# Designing a minibinder for the Paenibacillus WIAG-tail domain

Target sequence: MSHGAITAEHVSQGAIGPEHVSQGAISSEHVSLGVITPEHCTFSSIRTTSTRTSALQQFGMSSFAFRELDEKIELTIQFEEAYPHENYVFVAMTNHSSCYAVLKSQFADHVVIEIIRIRIGPQPEGSVSWIVIG

Starting binder: SLSGMSLAEAMAAVMPILFPNMTAGMFQRAVATAEALSEQQKQILRDYFRDNRDELRMRARMNLQDKPELQRAFEAFLDEQ

Predicted complex (target, then binder):
Amino acid sequence: MSHGAITAEHVSQGAIGPEHVSQGAISSEHVSLGVITPEHCTFSSIRTTSTRTSALQQFGMSSFAFRELDEKIELTIQFEEAYPHENYVFVAMTNHSSCYAVLKSQFADHVVIEIIRIRIGPQPEGSVSWIVIG
Amino acid sequence: SLSGMSLAEAMAAVMPILFPNMTAGMFQRAVATAEALSEQQKQILRDYFRDNRDELRMRARMNLQDKPELQRAFEAFLDEQ
């Protein structure tokens, strides 16, 4: 088959499924820089390859919604894998300019955070992206 | 660099490096584990940045192109680790 016989405009969105791709056919040169994000991953944890520090990194996104007059809500962020200690580092960021997160408590397998809105406004929903390292 | 980036600032910078498609309207807010990091937490972060320096630099160059001041400060921070 000639190179370039099939181009992107010849393929409908979603027409290529896993049954059309041989195991191992996709390698790093087939993926543009920056196109793979946590949203594309089915895993929520990564171990480093360094044998000196085996830090477990976990990550995810959680949705939230305020009730009409509530100024804050509490979320529990459950980790896929528990840490053997509670001294890990947790960081989170909302996608909403009028909201911020505050860490309330941390436990071996979860954290409790509050999402606080600066003003009650017309968009009561948002998401929080988080990473935990330990 | 004339102004050094703290461990907490560096960890906040990791969010757009790892989640480049995240949208937070006009502003993004980060939550650290507490208002101040313990010495154990600081050591965890130092080890993390040292052990992942090359990967984080590559991702910063890739994902912070639209924020060159942050990119330069973060890379300088990594050079000091």

All structures and outcomes here are computed predictions, and none was measured.

## Ala24Pro + Arg29Gln + Val31Met

Q: Binder Arg29 rests on target Tyr100, Val31 grazes target Val91 and Ala92, and Ala24 has no steady contact. What do these three swaps do?

A: The variant comes out level in the prediction, so the start remains the working design. Gln29 hydrogen-bonds to the target backbone at Thr94, His96 and Cys99, and to the Thr94 side chain. Pro24 brushes target Ser97, while Met31 loses touch. The other swaps may offset any benefit from those bonds.

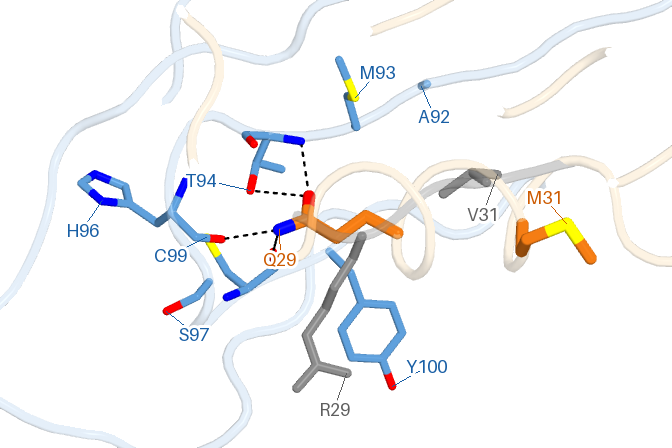
Arg29Gln and Val31Met near target Met93, Thr94 and Tyr100, with old side chains gray, new ones orange and target residues blue. The close-ups each come from a single predicted structure, whose polar contacts are dashed; only those that persist from model to model count as bonds in the text.

## Arg29Gln + Thr33Ser + Lys42Arg

Q: In the binder's second helix, Arg29 meets target Tyr100 and Thr33 meets target Phe90 and Leu103; Lys42 has no steady partner. How does this combination fare?

A: It is predicted to stabilize the complex greatly and becomes the working design. Gln29 makes the same hydrogen bonds as before, while Ser33 lies against target Val91 and bonds to the Ala92 backbone. Arg42 stays unengaged. The binder shifts, bringing its Leu18 onto target Phe59 and Ile131. A smaller residue at 33 may let the helix settle closer, though no swap is isolated here.

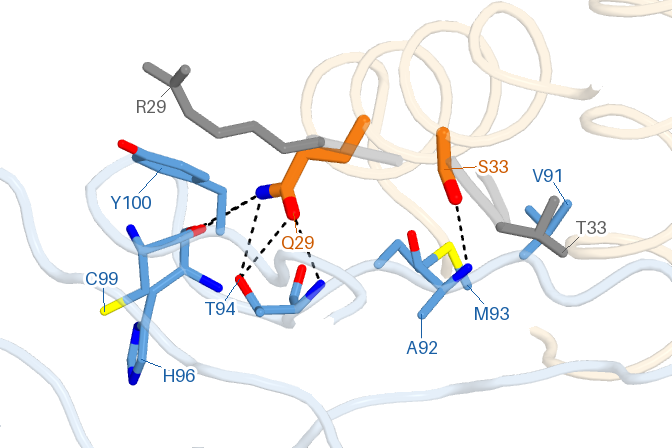
Arg29Gln and Thr33Ser beside target Val91, Ala92, Thr94 and Cys99.

## Ile17Tyr + Leu18Ile + Ile44Asn + Asp51Gln

Q: Binder Leu18 covers target Phe59 and Ile131, Ile44 sits on target Val89, Asp51 bonds to target Thr53, and Ile17 has no steady contact. What follows from swapping all four?

A: The variant falls far behind in the prediction and is dropped. Ile18 keeps only Phe59, Asn44 trades nonpolar packing for a bond to the target Asn87 backbone, and neither Tyr17 nor Gln51 engages. Reduced hydrophobic contact is a plausible cause.

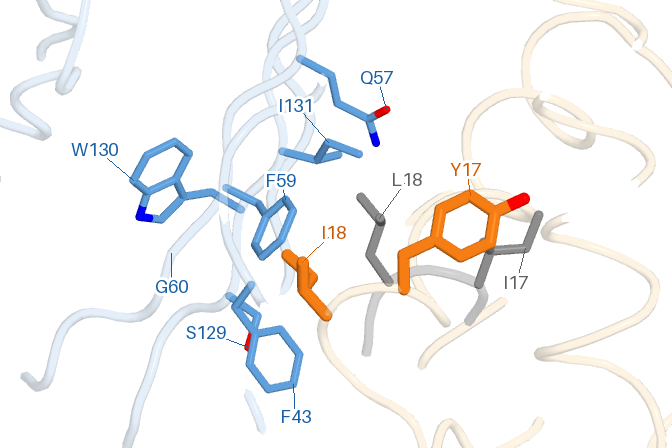
Leu18Ile and Ile17Tyr near target Phe59 and Ile131, with the old binder laid onto the new pose.

## Met26Leu + Tyr48Thr + Asn52Lys

Q: Binder Met26 lies across target Met93, Thr94 and Asn95. Binder Tyr48 bonds to target Gln57 and covers Ile133, while binder Asn52 touches target Thr48. How do the replacements compare?

A: Together they are predicted to be very harmful and are discarded. No reliable binding arrangement emerges, so new contacts cannot be read. Threonine probably lacks the reach for tyrosine's two roles, but any of the swaps could contribute.

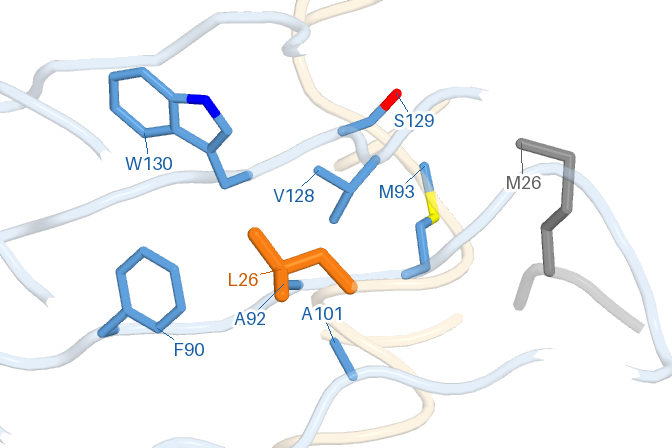
Met26Leu near target Ala92, Met93 and Trp130, with the variant laid onto the earlier design's pose.

## Glu55Leu

Q: Glu55, in the binder's third helix, only grazes target Ile46. What does leucine do there?

A: It is predicted to be helpful and joins the working design. Leu55 shows no steady contact in this model, but binder Gln40 regains a bond to target Asn87, Ile44 returns to target Ile133, and binder Arg50 no longer sits near the like-charged target Arg52. The benefit may be indirect, since leucine favors helices and removes a charge beside a nonpolar surface.

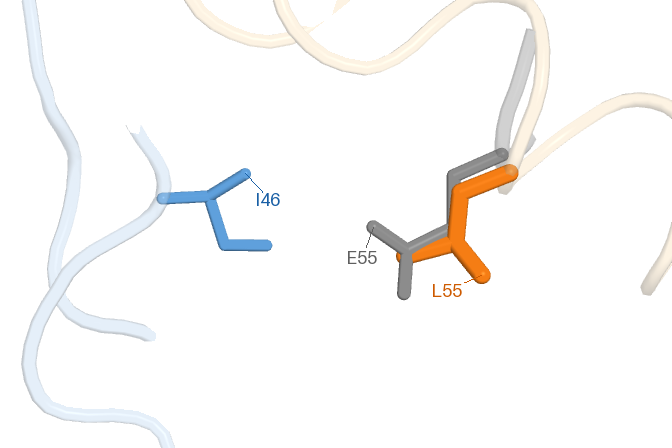
Glu55Leu beside target Ile46.

## Ser33Gln

Q: Binder Ser33 touches target Val91 and bonds to the Ala92 backbone. What happens with a longer polar side chain?

A: The swap is predicted to destabilize the complex, so serine stays. Gln33 bonds to the target backbone at Ala92 and Ala101, but binder Gln29 loses its bond to the Thr94 side chain and Ala30 leaves target Met93. The added length seems to disturb its neighbors' fit.

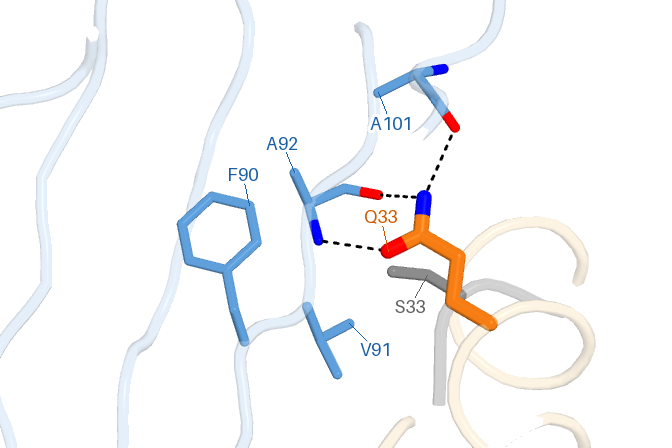
Ser33Gln with target Val91, Ala92 and Ala101.

## Gln29Ser

Q: Binder Gln29 bonds to target Thr94, His96 and Cys99 and lies against Met93 and Tyr100. How does a shorter polar residue fare?

A: It comes out far behind in the prediction, and glutamine is kept. Ser29 merely brushes target Ala92, Tyr100 and Ala101. The binder shifts, its Leu18 leaving target Phe59 and its Phe19 leaving Gly60 and Met93. Serine is probably too short to reach the backbone groups that hold glutamine's amide.

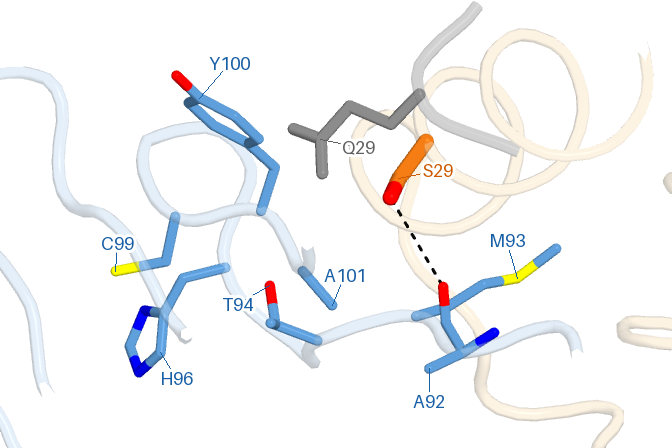
Gln29Ser near target Thr94, His96, Cys99 and Tyr100.

## Met22Thr + Gly25Glu + Lys67Tyr + Ala76Glu

Q: Of these binder residues, only Met22, in a loop, touches the target steadily, at Met93. What do the four swaps bring?

A: The variant comes out ahead in the prediction and becomes the working design. Thr22 keeps the Met93 contact, Glu25 skims target Ser97, and Tyr67 and Glu76 make no steady contact. The contacts do not explain the gain, though replacing glycine might steady the second helix.

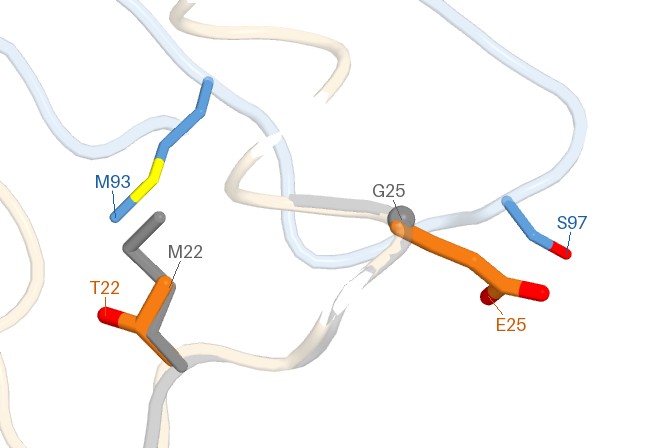
Met22Thr and Gly25Glu near target Met93 and Ser97, with the old binder laid onto the new pose.

## Phe19Met + Asp51Asn + Asn52Phe + Arg59Tyr

Q: Binder Phe19 spans target Phe59, Gly60, Met61, Met93 and Ser129. Binder Asp51, Asn52 and Arg59 meet target Thr48, Ile46 and Phe43, respectively. What is the effect of changing them together?

A: The swaps are predicted to destabilize the complex severely and are not kept. Met19 holds only Phe59 and Ser129, and Tyr59 leaves Phe43 to graze target Cys41. Phe52 covers target Ile46 and Thr48, and Asn51 bonds to the target Thr53 backbone. These additions apparently cannot offset the lost packing, perhaps especially that of the broad ring at 19.

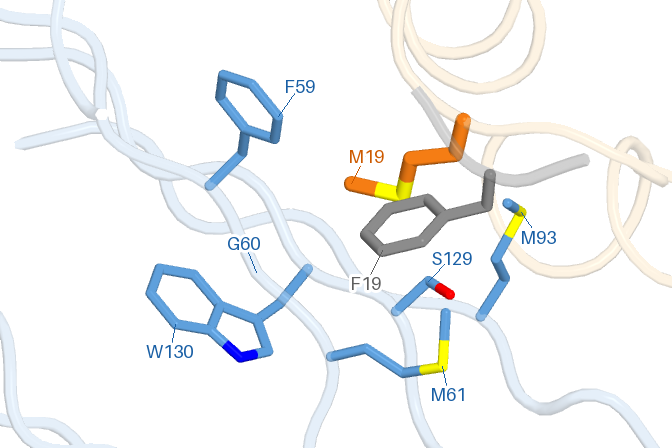
Phe19Met with target Phe59, Gly60, Met61, Met93 and Ser129.

## Ala30Leu + Leu45Ile + Asn52Ser

Q: Binder Ala30 sits against target Met93, Leu45 against target Val89, and Asn52 against target Ile46. How does this set fare?

A: It is predicted to be very harmful, leaving the working design unchanged. The model finds no convincing placement for the binder. Leucine may crowd the space that alanine occupies, but the three swaps cannot be separated.

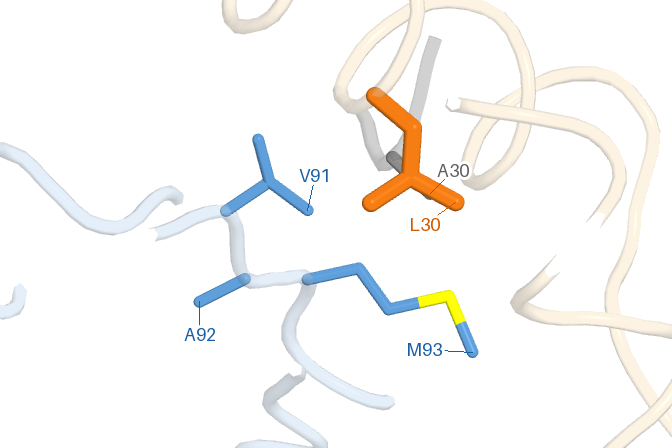
Ala30Leu beside target Val91, Ala92 and Met93.

## Leu55Val

Q: In the current working design, binder Leu55 contacts target Phe43 and Ile46. What does the smaller valine change?

A: It is predicted to be harmless but brings no gain, so leucine stays. Val55 has no steady contact, which suggests that this packing matters little. The earlier benefit may have come more from removing glutamate.

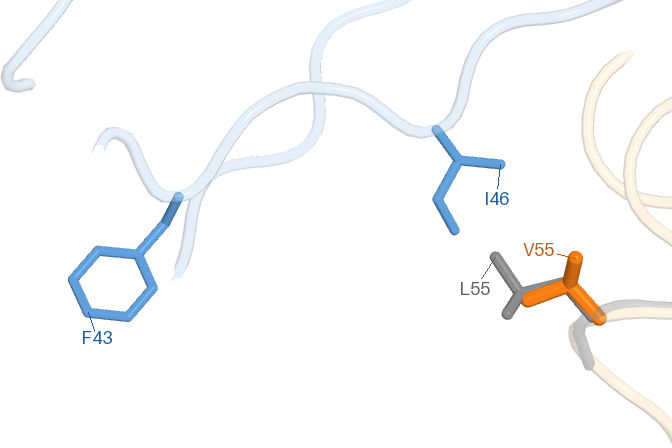
Leu55Val near target Phe43 and Ile46.

## Met11Lys + Glu25Ala + Asp47Glu + Met58Glu

Q: Binder Met11 nestles among target Val91, Ile131 and Ile133. Binder Glu25, Asp47 and Met58 only brush target Ser97, Arg52 and Cys41, respectively. Where does this variant land?

A: It lands far behind in the prediction and is set aside. Lys11 touches target Val89 and Val91 but neither isoleucine, and the binder shifts, taking Leu18 and Phe19 off target Phe59. Glu47 bonds to target Thr53, Ala25 still brushes Ser97, and Glu58 is unengaged. A charge on the hydrophobic patch is the likeliest culprit.

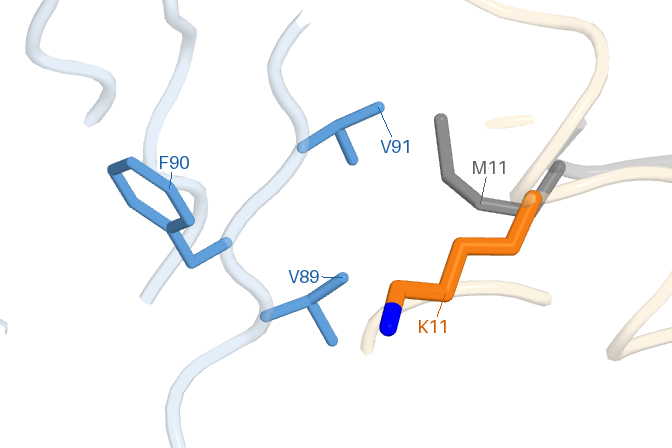
Met11Lys near target Val89, Phe90 and Val91, with the old binder laid onto the new pose.

## Arg50Lys

Q: Binder Arg50, in the third helix, has no steady target partner. Does lysine make a difference?

A: The prediction is about the same, and arginine is retained. Lys50 also makes no steady contact, so exchanging one positive side chain for another probably leaves the interface as it was.

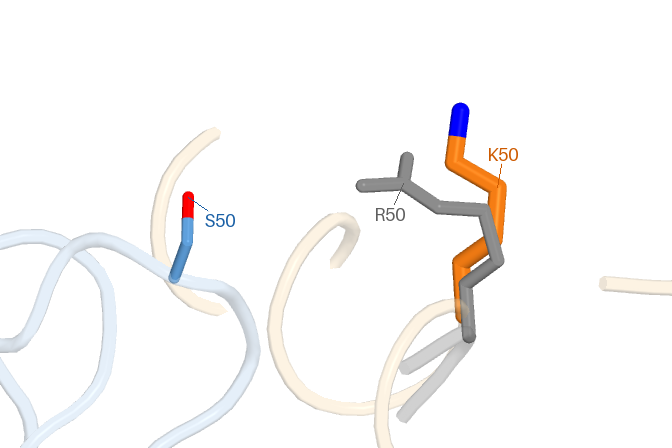
Arg50Lys near target Ser50.

## Leu18Arg + Phe27Trp + Ala34Ser + Asp51Glu

Q: Binder Leu18 lies among target Phe43, Phe59 and Ile131. Phe27 and Ala34 graze target Met93 and Val91, respectively, and Asp51 touches target Thr48. What results from these swaps?

A: They are predicted to destabilize the complex strongly and are dropped. Arg18 bonds to target Gln57 and keeps Phe59 and Ile131, but loses Phe43. Trp27 and Ser34 remain marginal, and Glu51 has no steady contact. One hydrogen bond may not repay placing a charge among nonpolar residues.

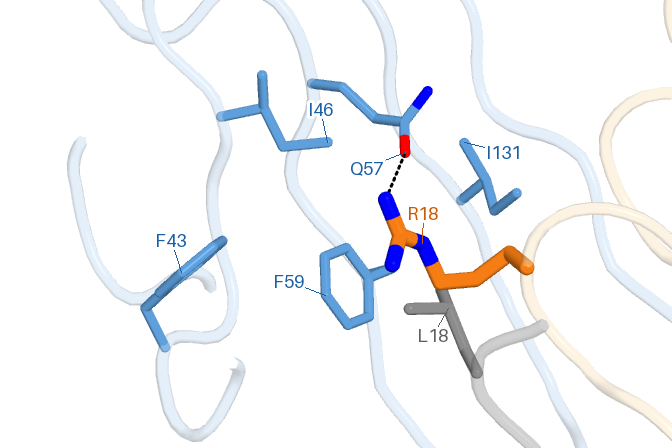
Leu18Arg among target Phe43, Gln57, Phe59 and Ile131.

## Asp51Glu

Q: Binder Asp51 rests on target Thr48. What does glutamate do on its own?

A: It is predicted to be neutral, and aspartate stays. Glu51 lies against target Arg52 instead, a suitable neighbor for an acid. This suggests that the previous variant's loss came mainly from its other swaps.

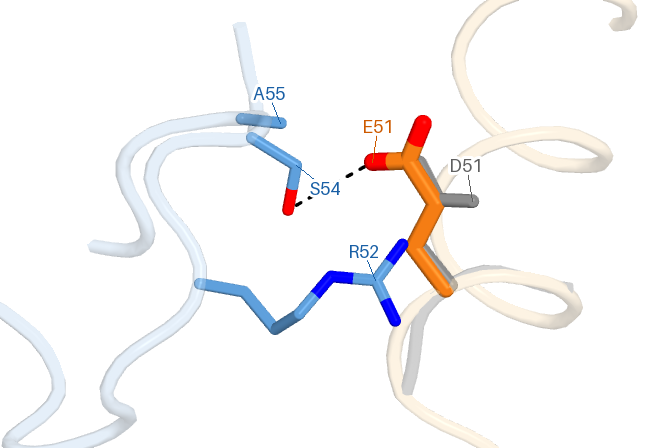
Asp51Glu near target Arg52, Ser54 and Ala55, with the old binder laid onto the new pose.

## Phe27Tyr + Ala30Thr + Asp51Gln

Q: Binder Phe27 skims target Met93, Ala30 sits against it, and Asp51 meets target Thr48. How does this trio compare?

A: It comes out well behind in the prediction and is not adopted. Tyr27 loses touch, Thr30 contacts target Val91 instead of Met93, and binder Gln29 no longer packs against target Thr94. Gln51 keeps Thr48. Extra bulk at 30 may displace the helix, though it is not tested alone here.

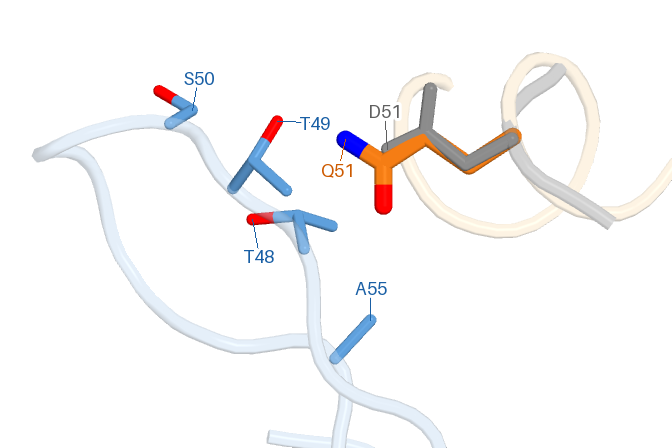
Asp51Gln near target Thr48, Thr49 and Ser50.

## Ala30Gln

Q: Binder Ala30 presents just a methyl group to target Met93. What does glutamine alone do?

A: It is predicted to be very harmful, so alanine remains. Gln30 keeps Met93 and bonds to the target Ala92 backbone, yet binder Met11, Leu18 and Phe19 lose target Ile131, Phe59 and Met93, respectively. A larger residue seems to pry the hydrophobic surfaces apart, consistent with the variants carrying leucine or threonine here.

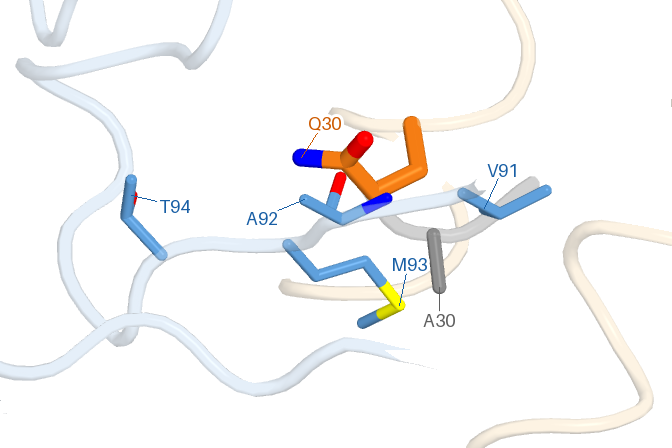
Ala30Gln beside target Ala92, Met93 and Thr94.

## Ser33Asn + Leu37Gln + Leu56Gly

Q: Binder Ser33 bonds to the target Ala92 backbone, Leu37 covers target Val89, and Leu56 meets target Phe43. What happens when all three change?

A: The variant falls far behind in the prediction and is discarded. No dependable arrangement of the complex appears. Plausible causes include crowding at 33, the loss of two nonpolar side chains, and glycine loosening the third helix.

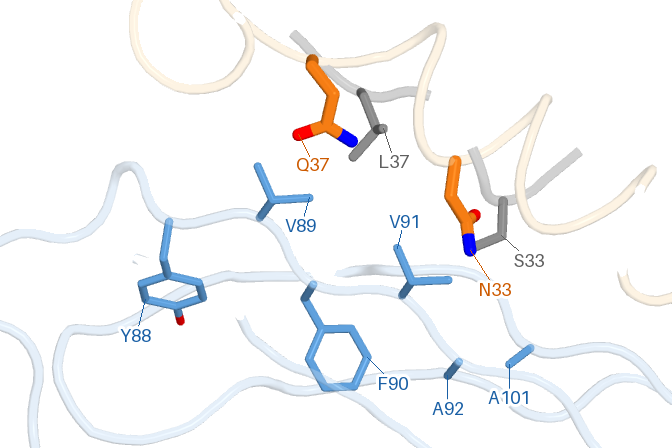
Ser33Asn and Leu37Gln near target Val89, Val91 and Ala92.

## What this target wants from a binder

The best design carries Met22Thr + Gly25Glu + Arg29Gln + Thr33Ser + Lys42Arg + Glu55Leu + Lys67Tyr + Ala76Glu. It comes out far ahead of the start in the prediction, with a confidently modelled interface.

Its sequence: SLSGMSLAEAMAAVMPILFPNTTAEMFQQAVASAEALSEQQRQILRDYFRDNRDLLRMRARMNLQDYPELQRAFEEFLDEQ

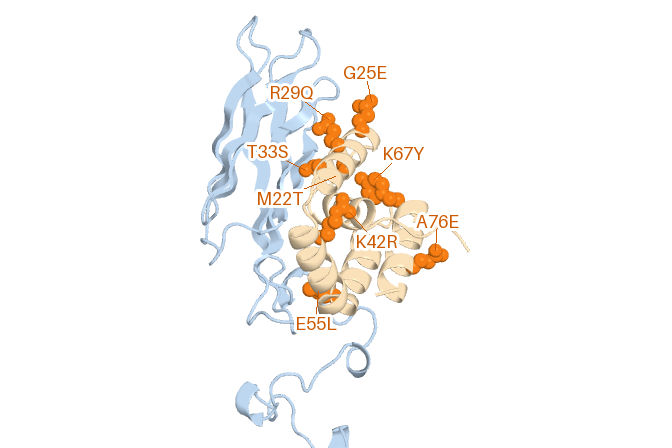
The whole final complex, with the target pale blue, the binder pale orange and side chains that differ from the start as orange spheres.

The predictions favor a second helix that fits closely against target residues 91 to 100. Single swaps support glutamine at binder position 29 to reach the target backbone, a small alanine at 30 against Met93, and serine at 33 to bond with Ala92.

They also favor broad nonpolar coverage, although this evidence comes from combined swaps. Binder Met11, Leu18 and Phe19 cover the patch around target Phe59, Val91 and Ile131, and Met26 lies on target Met93. Binder Leu37, Ile44 and Leu45 surround target Val89, while Tyr48 both covers target Ile133 and bonds to Gln57.

Binder positions 50, 51 and 55 tolerate the conservative single swaps tried, with leucine preferred over glutamate at 55. The predictions argue against shortening Gln29, enlarging positions 30 or 33, and probably against charges at 11 or 18. A new hydrogen bond seldom appears to compensate for disturbed packing.